The target is a CarD family transcriptional regulator from Lachnospiraceae.

Target sequence: MFQKGDYIVYGSSGVCEVEEIGPMDITGITKGKLYYTLSPFYSNGSRIYTPVDNDKIVMRSILSKEEAMELIEQIPEIEPLWVNDEKKREELYQQRIKTCSAVEWVKIIKTLFLRRKSRLDNGKQLASVDERYLKIAEDSLYGELAIVLGMKKEEVEPFIYDHINELALV

Starting binder: GIKIKLVILDDEDSEELKKEVKELLKEIEEADKDDDEEVKKILVKLMVLILLFGISVRVDFDDNDEDEKEFMKMFSKFVKEYYKNQ

This is the structural model for those sequences.
Amino acid sequence: MFQKGDYIVYGSSGVCEVEEIGPMDITGITKGKLYYTLSPFYSNGSRIYTPVDNDKIVMRSILSKEEAMELIEQIPEIEPLWVNDEKKREELYQQRIKTCSAVEWVKIIKTLFLRRKSRLDNGKQLASVDERYLKIAEDSLYGELAIVLGMKKEEVEPFIYDHINELALV
Amino acid sequence: GIKIKLVILDDEDSEELKKEVKELLKEIEEADKDDDEEVKKILVKLMVLILLFGISVRVDFDDNDEDEKEFMKMFSKFVKEYYKNQ
């Protein structure tokens, strides 16, 4: 059960703040279903209303700072996704993003970065569907890590790179 | 023009919900887009319907605090009227 002021990851919407927890008393017959009112952190003027007992969209607390640093240090060892069926790759990306697993987001980012590089080496651009999912995964991962680490979203990728390189020098 | 947008976030397969949503979408298409109160009423009806089915929704407001307050006031009023007419 989340509390007002908590930061959570909510489905593909990324990091949200819990602004309110309250009943939607619709009928006066029973006190209404409890709903979270969520505010997406990087989206101005948006509100999400979701049942507290929602079982269709994943909700989780943001990582602790310790968990975030552990994830960052594991990034070099995380393998890209195995795409068996190219026609169904979008479905695979969607399924993995919806888990709200930071490891799965890293897998998507690595997969699509490698795919972009391969396409560029052959004089082609990454397909627009791949670009869309790369952006969603990057926004989700870097958005969460930015809040956890107390930095701007655009500072996260350079920070990760520098931290991993420092570890390699040890 | 109205600056409120509703986005349904759940995968929904209820035929009853689909039918009622379709009817409300027709009301929006037929509404005078310059009549902000008419459009807001239809959006409130849609939000009430979505929440009654336990569905998650994102609402995009042009001005967070004032638009949300007005929308929720209309929502409360509509809920009372809706259940009186059942």

All the structures and effects described here are computed predictions, and none has been tested by experiment.

Grafting histidine in place of Tyr83 onto the starting binder leaves its predicted grip on the target essentially unchanged. The tyrosine, in the binder's third helix, rests against target Ile26. The histidine instead lies against target Ile29 and hydrogen-bonds to its backbone. One loop contact seems as good as the other, and the starting design remains the template.

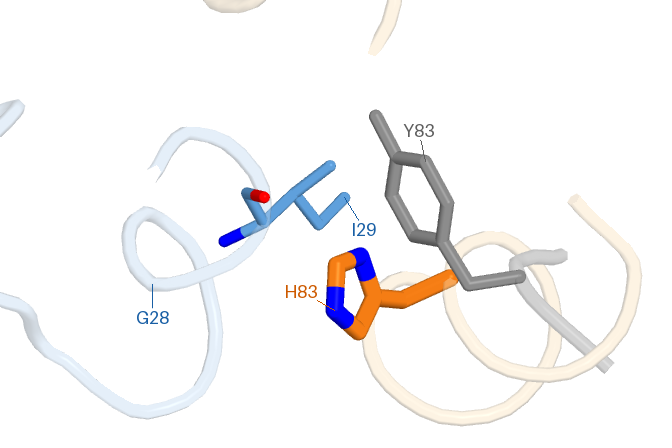
Histidine (orange) in place of Tyr83 (gray) near target Gly28 and Ile29 (blue), with the old binder laid onto the new pose. Only one of the repeated predictions is pictured each time, with dashes for its possible hydrogen bonds; the description keeps to bonds found in a majority of the models.

With alanine installed in place of Leu52, the binder is predicted to bind better. The leucine, in the second helix, leans on target Ile26, whereas the alanine meets target Ile29. Elsewhere, binder Ser56 gains a hydrogen bond to target Asn54. A smaller side chain may let this target loop settle more comfortably against the helix. This variant becomes the template.

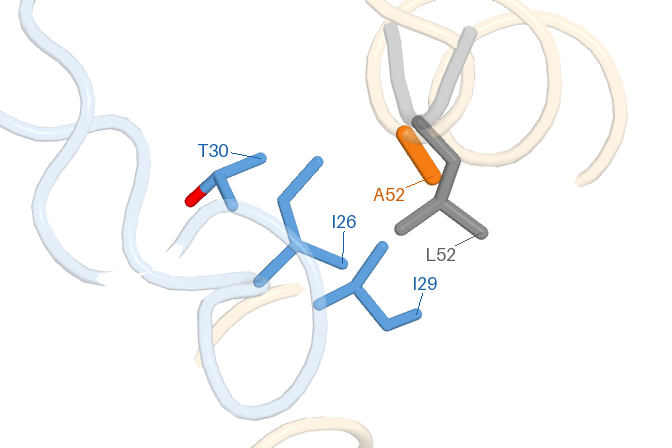
Alanine in place of Leu52, with target Ile26, Ile29 and Thr30.

The variant with alanine in place of Val59 and phenylalanine in place of Tyr83 is set against the template, and its computed binding is inferior. Val59 belongs to the binder's second strand, which pairs with a target strand. Alanine keeps the backbone hydrogen bond to target Arg47 but no longer reaches the ring of target Tyr49. Phe83 loses the tyrosine's contact with target Thr27, and the bond from binder Ser56 to target Asn54 disappears. Uncovering Tyr49 is a plausible cost, though the two mutations cannot be separated here. Neither is kept.

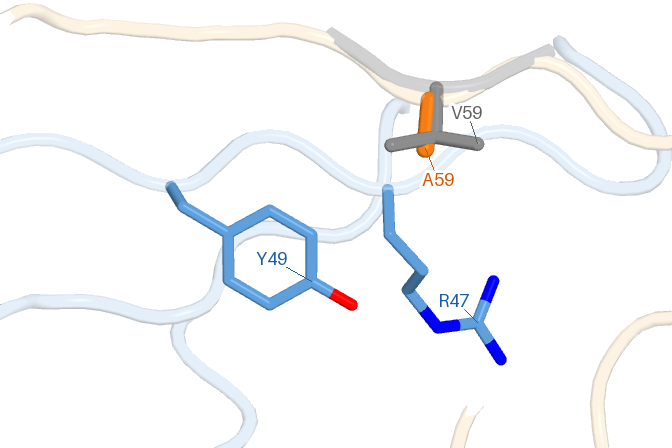
Alanine in place of Val59, with target Arg47 and Tyr49.

Putting glutamine in place of Val57 greatly loosens the predicted grip. The valine, on the same strand, pairs with the backbone of target Tyr49 and lies against its side chain. With glutamine, no reliable bound arrangement emerges. My inference is that a flexible polar side chain is a poor substitute for a β-branched hydrophobe, which both favors a strand and suits an aromatic neighbor. Valine stays.

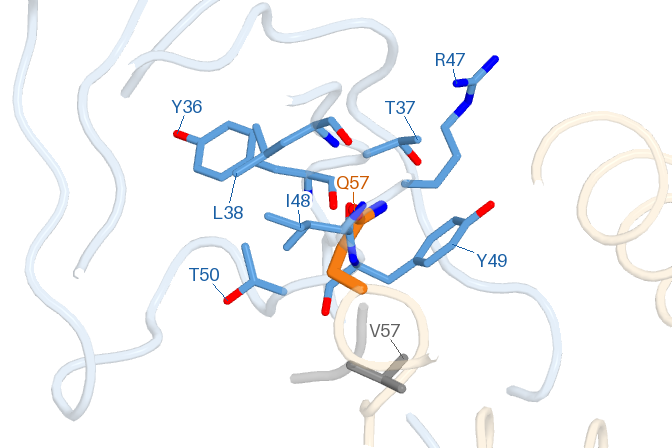
Glutamine in place of Val57, laid onto the earlier design's pose, with target Tyr36 to Leu38 and Arg47 to Thr50.

With tyrosine in place of Phe75, the model gives a superior binder. The phenylalanine, in the third helix, contacts target Met24, and the tyrosine keeps that contact while also reaching target Ile26. No hydrogen bond to the target appears for the new hydroxyl, so the gain may come from fuller coverage of this hydrophobic patch. The template now carries Ala52 and Tyr75.

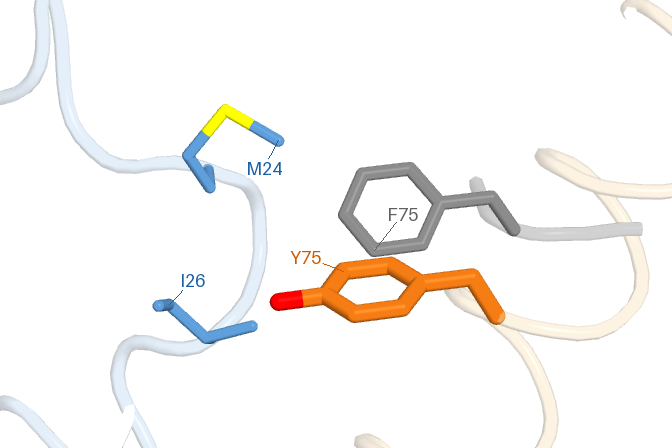
Tyrosine in place of Phe75, with target Met24 and Ile26.

The variant with arginine in place of Asp11 and methionine in place of Tyr82 is indistinguishable from the template in predicted binding. Binder loop position 11 only grazes target Lys56, whichever charge it carries. In the third helix, methionine gives up the tyrosine's contact with target Ile29, and binder Val79 loses touch with target Ile26. These contacts appear to be peripheral, and the template is unchanged.

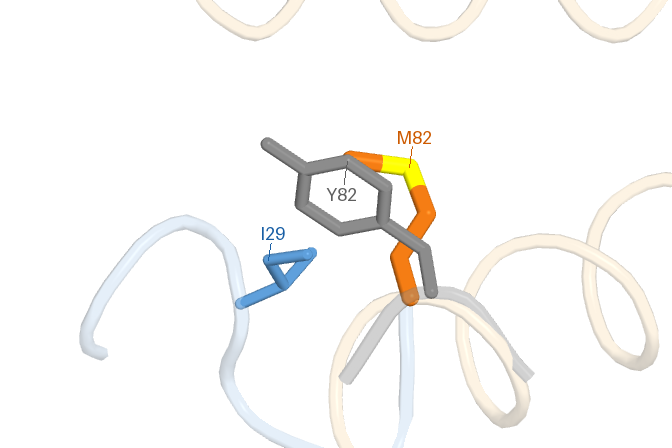
Methionine in place of Tyr82, with target Ile29.

Grafting on glycine in place of Ala52 and lysine in place of Arg58 leaves the computed grip about where it was. The alanine only brushes target Ile29 and Thr30 in this template, and the glycine makes a backbone hydrogen bond to Thr30. On the pairing strand, Arg58 lies across target Ser46 and Ile48, while lysine keeps only Ile48, and binder Asp60 loses its hydrogen bond to Ser46. Small gains and losses may cancel, with lysine preserving the long, positively charged side chain. Neither mutation is carried forward.

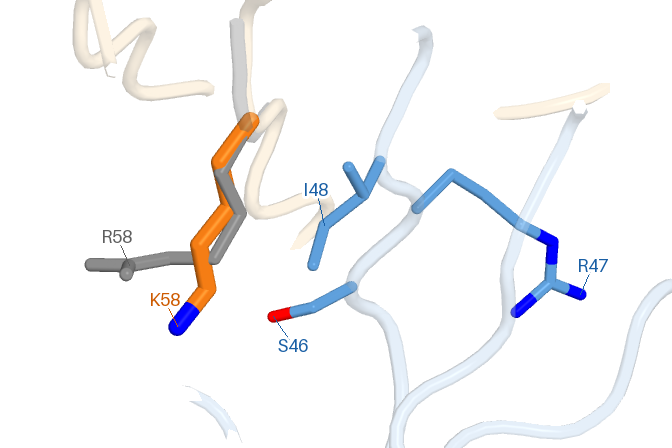
Lysine in place of Arg58, with target Ser46, Arg47 and Ile48.

With isoleucine in place of Val57, the binder is expected to be equivalent. Both the backbone pairing and the side-chain contact with target Tyr49 survive. Taken with the glutamine result, this suggests that the site wants a β-branched hydrophobe and can accommodate an extra carbon without benefiting from it. The template keeps valine.

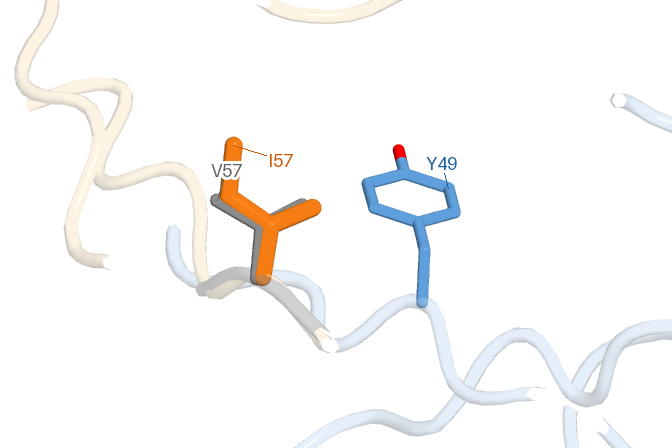
Isoleucine in place of Val57, with target Tyr49.

The variant with histidine in place of Val59 is set against the template, and its predicted binding is far inferior. The valine pairs with the backbone of target Arg47 and sits against target Tyr49, but the histidine variant cannot be placed on the target with confidence. A bulkier, polar ring probably fits badly where the strands meet. Along with the earlier alanine variant, this points to a need for a hydrophobe of about valine's size, and the mutation is dropped.

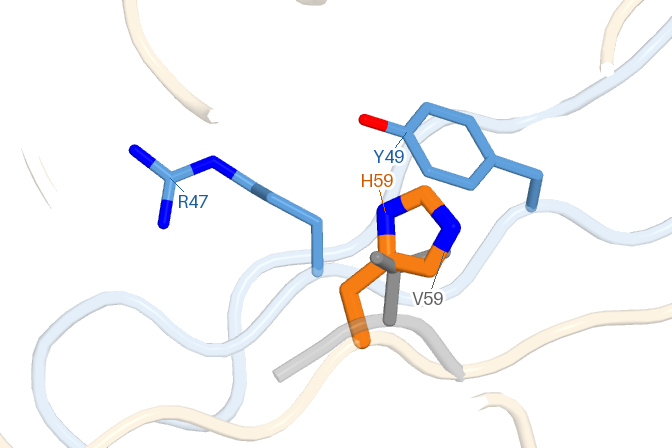
Histidine in place of Val59, with target Arg47 and Tyr49.

Introducing isoleucine in place of Tyr83 makes no real difference to the modelled grip. In this template the tyrosine contacts target Gly28 and Lys31 and hydrogen-bonds to the lysine, whereas isoleucine merely skims target Asp25 and Gly28. Tyr83 has changed partners with each template, which suggests that it is not an anchor. The template stands.

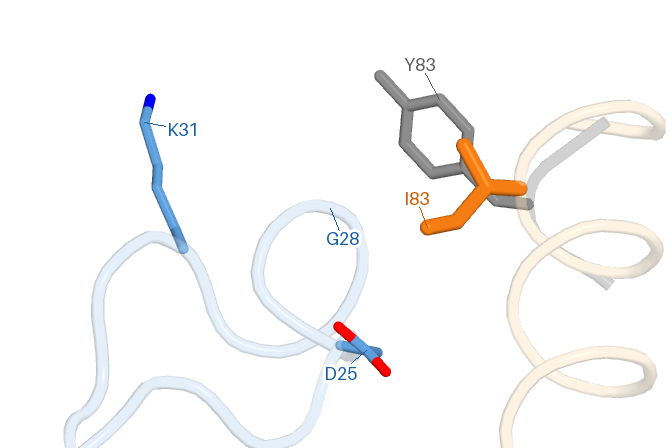
Isoleucine in place of Tyr83, with target Asp25, Gly28 and Lys31.

With glutamate in place of Asp10 and asparagine in place of Asp63, the prediction is for an equivalent binder. Both positions are in binder loops. The longer Glu10 keeps the hydrogen bond to target Asn54 and exchanges contact with target Lys56 for target Ile57. Asp63 hardly reaches target Asn44 and Gly45, while asparagine rests against Asn44 and hydrogen-bonds to the Gly45 backbone. Exposed polar contacts often gain little over contacts with water, which may explain the flat result. Neither mutation is retained.

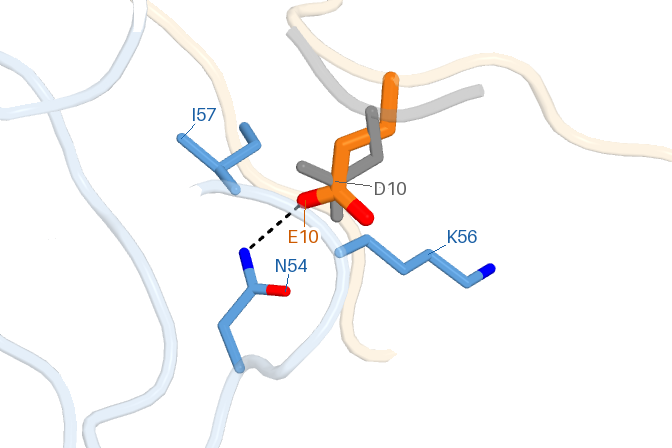
Glutamate in place of Asp10, with target Asn54, Lys56 and Ile57.

The variant with leucine in place of Lys33 and tyrosine in place of Phe61 is compared with the template, and its computed binding is superior. Loop position 33 has no lasting contact with the target before or after. Position 61, just beyond the pairing strand, keeps its backbone hydrogen bond to target Gly45, but the ring moves from target Arg47 to lie along Gly45 and Ser46.

The pose shifts as well. Binder Met47 leaves target Tyr49 for target Ile26, while binder Ile50 and Tyr75 come against Tyr49. Binder Asp10 loses its hydrogen bond to target Asn54, and binder Leu51 loses its backbone bond to target Tyr35. The new packing around Tyr49 may outweigh those losses, but neither mutation can be credited alone. Both enter the template.

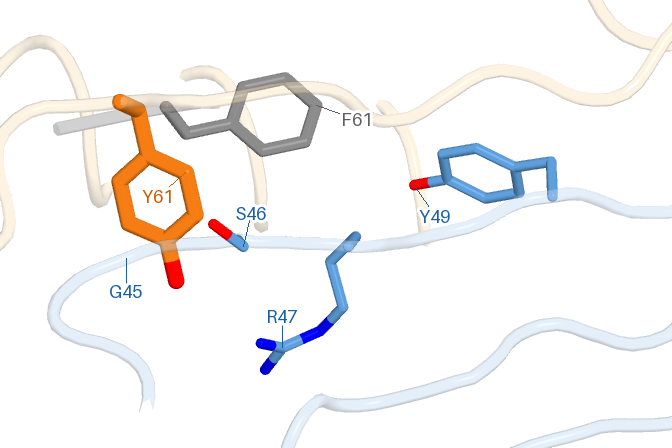
Tyrosine in place of Phe61, with target Gly45, Ser46, Arg47 and Tyr49.

Grafting arginine in place of Glu70 onto the template loosens its predicted grip. Neither side chain at this third-helix position makes a persistent contact with the target. Elsewhere, binder Tyr83 loses a hydrogen bond to the backbone of target Pro23, but binder Ile50 gains packing and a backbone hydrogen bond with target Tyr35, and binder Leu51 meets target Met24. The contacts do not readily explain the decline. Glutamate stays.

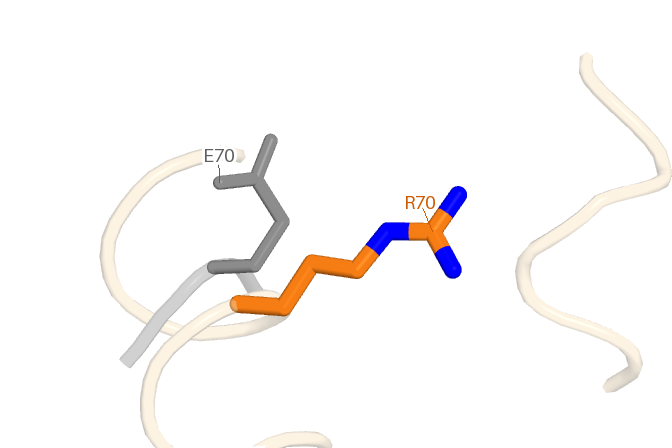
Arginine in place of Glu70, with no target residue close enough to be drawn.

With glutamate in place of Arg58 and alanine in place of Tyr83, the binder is predicted to be much poorer. In the template, Arg58 covers target Ser46 and Ile48, and Tyr83 rests on target Pro23 and hydrogen-bonds to its backbone. The variant has no dependable pose in which to look for new contacts. It reverses a charge on the pairing strand and removes a ring from the third helix at once, so this result alone cannot assign the cause. Both are discarded.

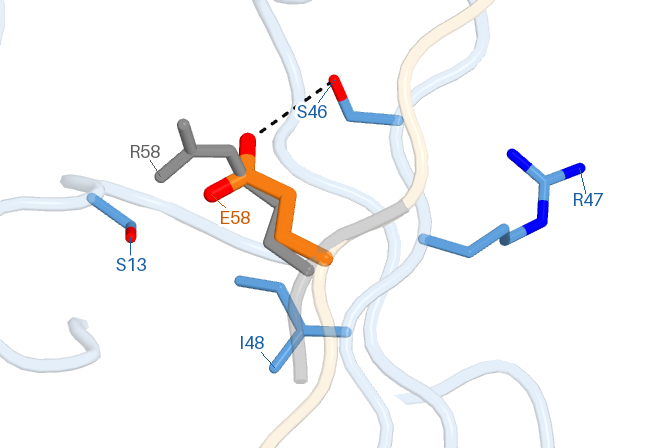
Glutamate in place of Arg58, with target Ser13, Ser46, Arg47 and Ile48.

The variant with only alanine in place of Tyr83 is set against the template, and its predicted binding is indistinguishable. Alanine loses the hydrogen bond to target Pro23 and scarcely reaches that residue. Binder Tyr82 replaces binder Leu51 against target Ile26, and binder Gly54 gains a backbone hydrogen bond to target Tyr35. The template is unchanged, but the result implicates Glu58 in the previous variant's decline. Since lysine was tolerated there, the position may need a long, basic side chain. Glutamate offers less aliphatic surface to target Ile48 and puts another negative charge near binder Asp60.

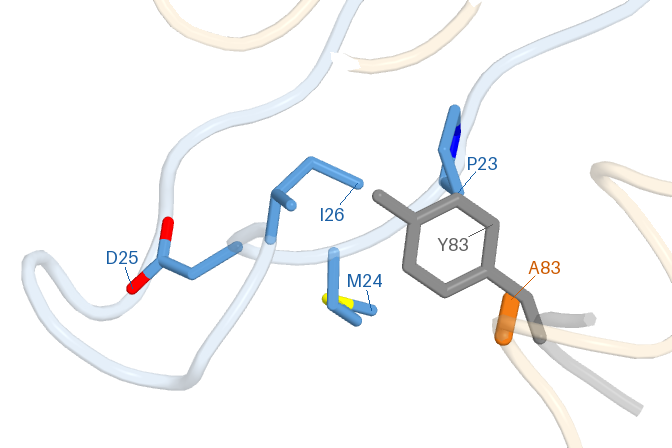
Alanine in place of Tyr83, with target Pro23, Met24, Asp25 and Ile26.

Placing isoleucine in place of Leu9 leaves the computed grip much the same. The leucine, in a binder loop, contacts target Tyr10 and Ile48, and isoleucine keeps Ile48 while trading Tyr10 for target Ile57. Binder Tyr82 also gains packing and a hydrogen bond to the backbone of target Ile26. This hydrophobic patch seems to accept either isomer, and leucine remains.

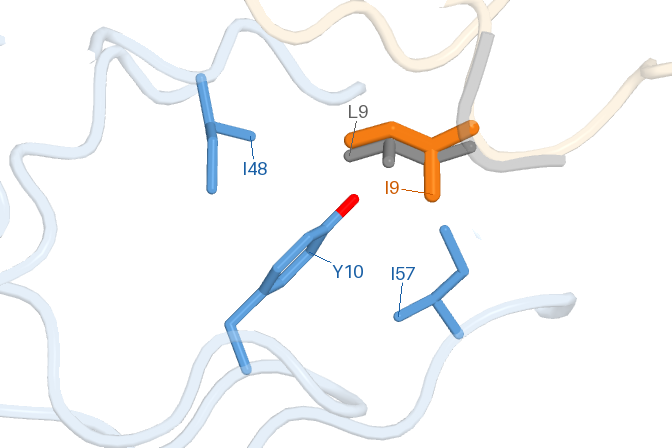
Isoleucine in place of Leu9, with target Tyr10, Ile48 and Ile57.

With alanine in place of Ser56, the model yields an inferior binder. The serine, in the loop entering the pairing strand, hydrogen-bonds to target Tyr10 and Thr50. Alanine still touches Thr50 but has no hydroxyl to make those bonds. New contacts from binder Asp10 to target Ile57, and from binder Met47 and Leu51 to target Met24, do not make up the difference. The serine hydroxyl probably helps fix this end of the strand, and it is kept.

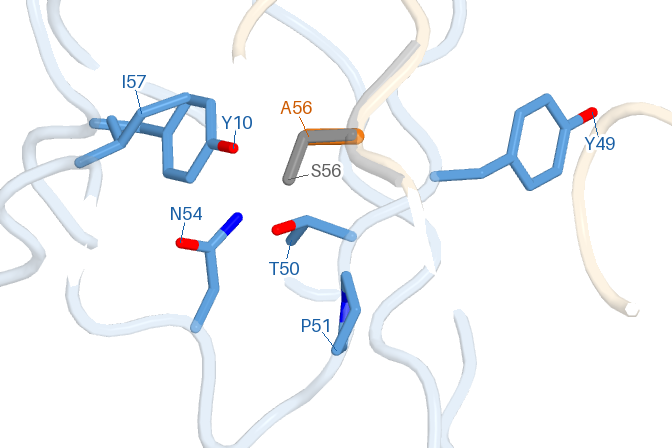
Alanine in place of Ser56, with target Tyr10, Tyr49, Thr50, Pro51, Asn54 and Ile57.

The best design overall carries leucine in place of Lys33, alanine in place of Leu52, tyrosine in place of Phe61 and tyrosine in place of Phe75. It is predicted to bind far better than the starting design, and its interface is modelled with confidence.

Final binder: GIKIKLVILDDEDSEELKKEVKELLKEIEEADLDDDEEVKKILVKLMVLILAFGISVRVDYDDNDEDEKEFMKMYSKFVKEYYKNQ

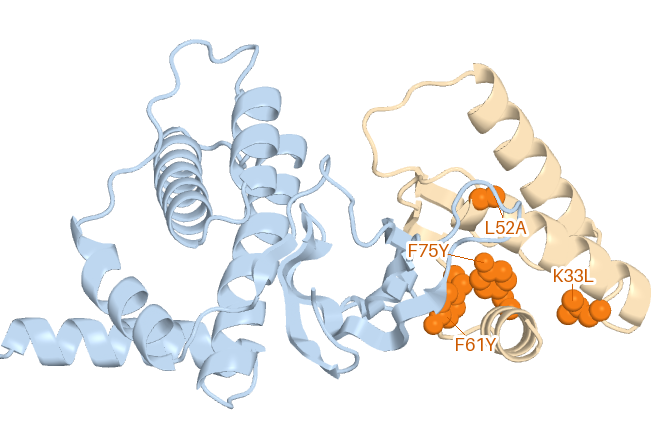
The final complex, with the target in pale blue, the binder in pale orange and the side chains that differ from the start as orange spheres.

The predictions favor a binder that pairs a strand with the target's Gly45 to Tyr49 segment, using the backbones of binder positions 57, 59 and 61. They favor valine or isoleucine at 57 and valine at 59, beside target Tyr49. Between them, position 58 suits arginine or apparently lysine over target Ile48, and the hydroxyl of binder Ser56 is worth keeping for target Tyr10 and Thr50.

Around that strand, the preferred model has binder Ile50 and Tyr75 against target Tyr49, binder Met47 and Leu51 against target Ile26, and an aliphatic residue at binder position 9 against target Ile48. Binder Asp60 hydrogen-bonds to target Ser46 and binder Glu12 forms a salt bridge with target Lys56, though neither was mutated. A small residue is favored at binder position 52, and tyrosine at 61 together with leucine at 33. Positions 10, 11, 63, 82 and 83 look permissive.

The predictions argue against glutamine at 57, histidine and probably alanine at 59, an acidic residue at 58, removing the hydroxyl at 56 and, for reasons that remain unclear, arginine at 70.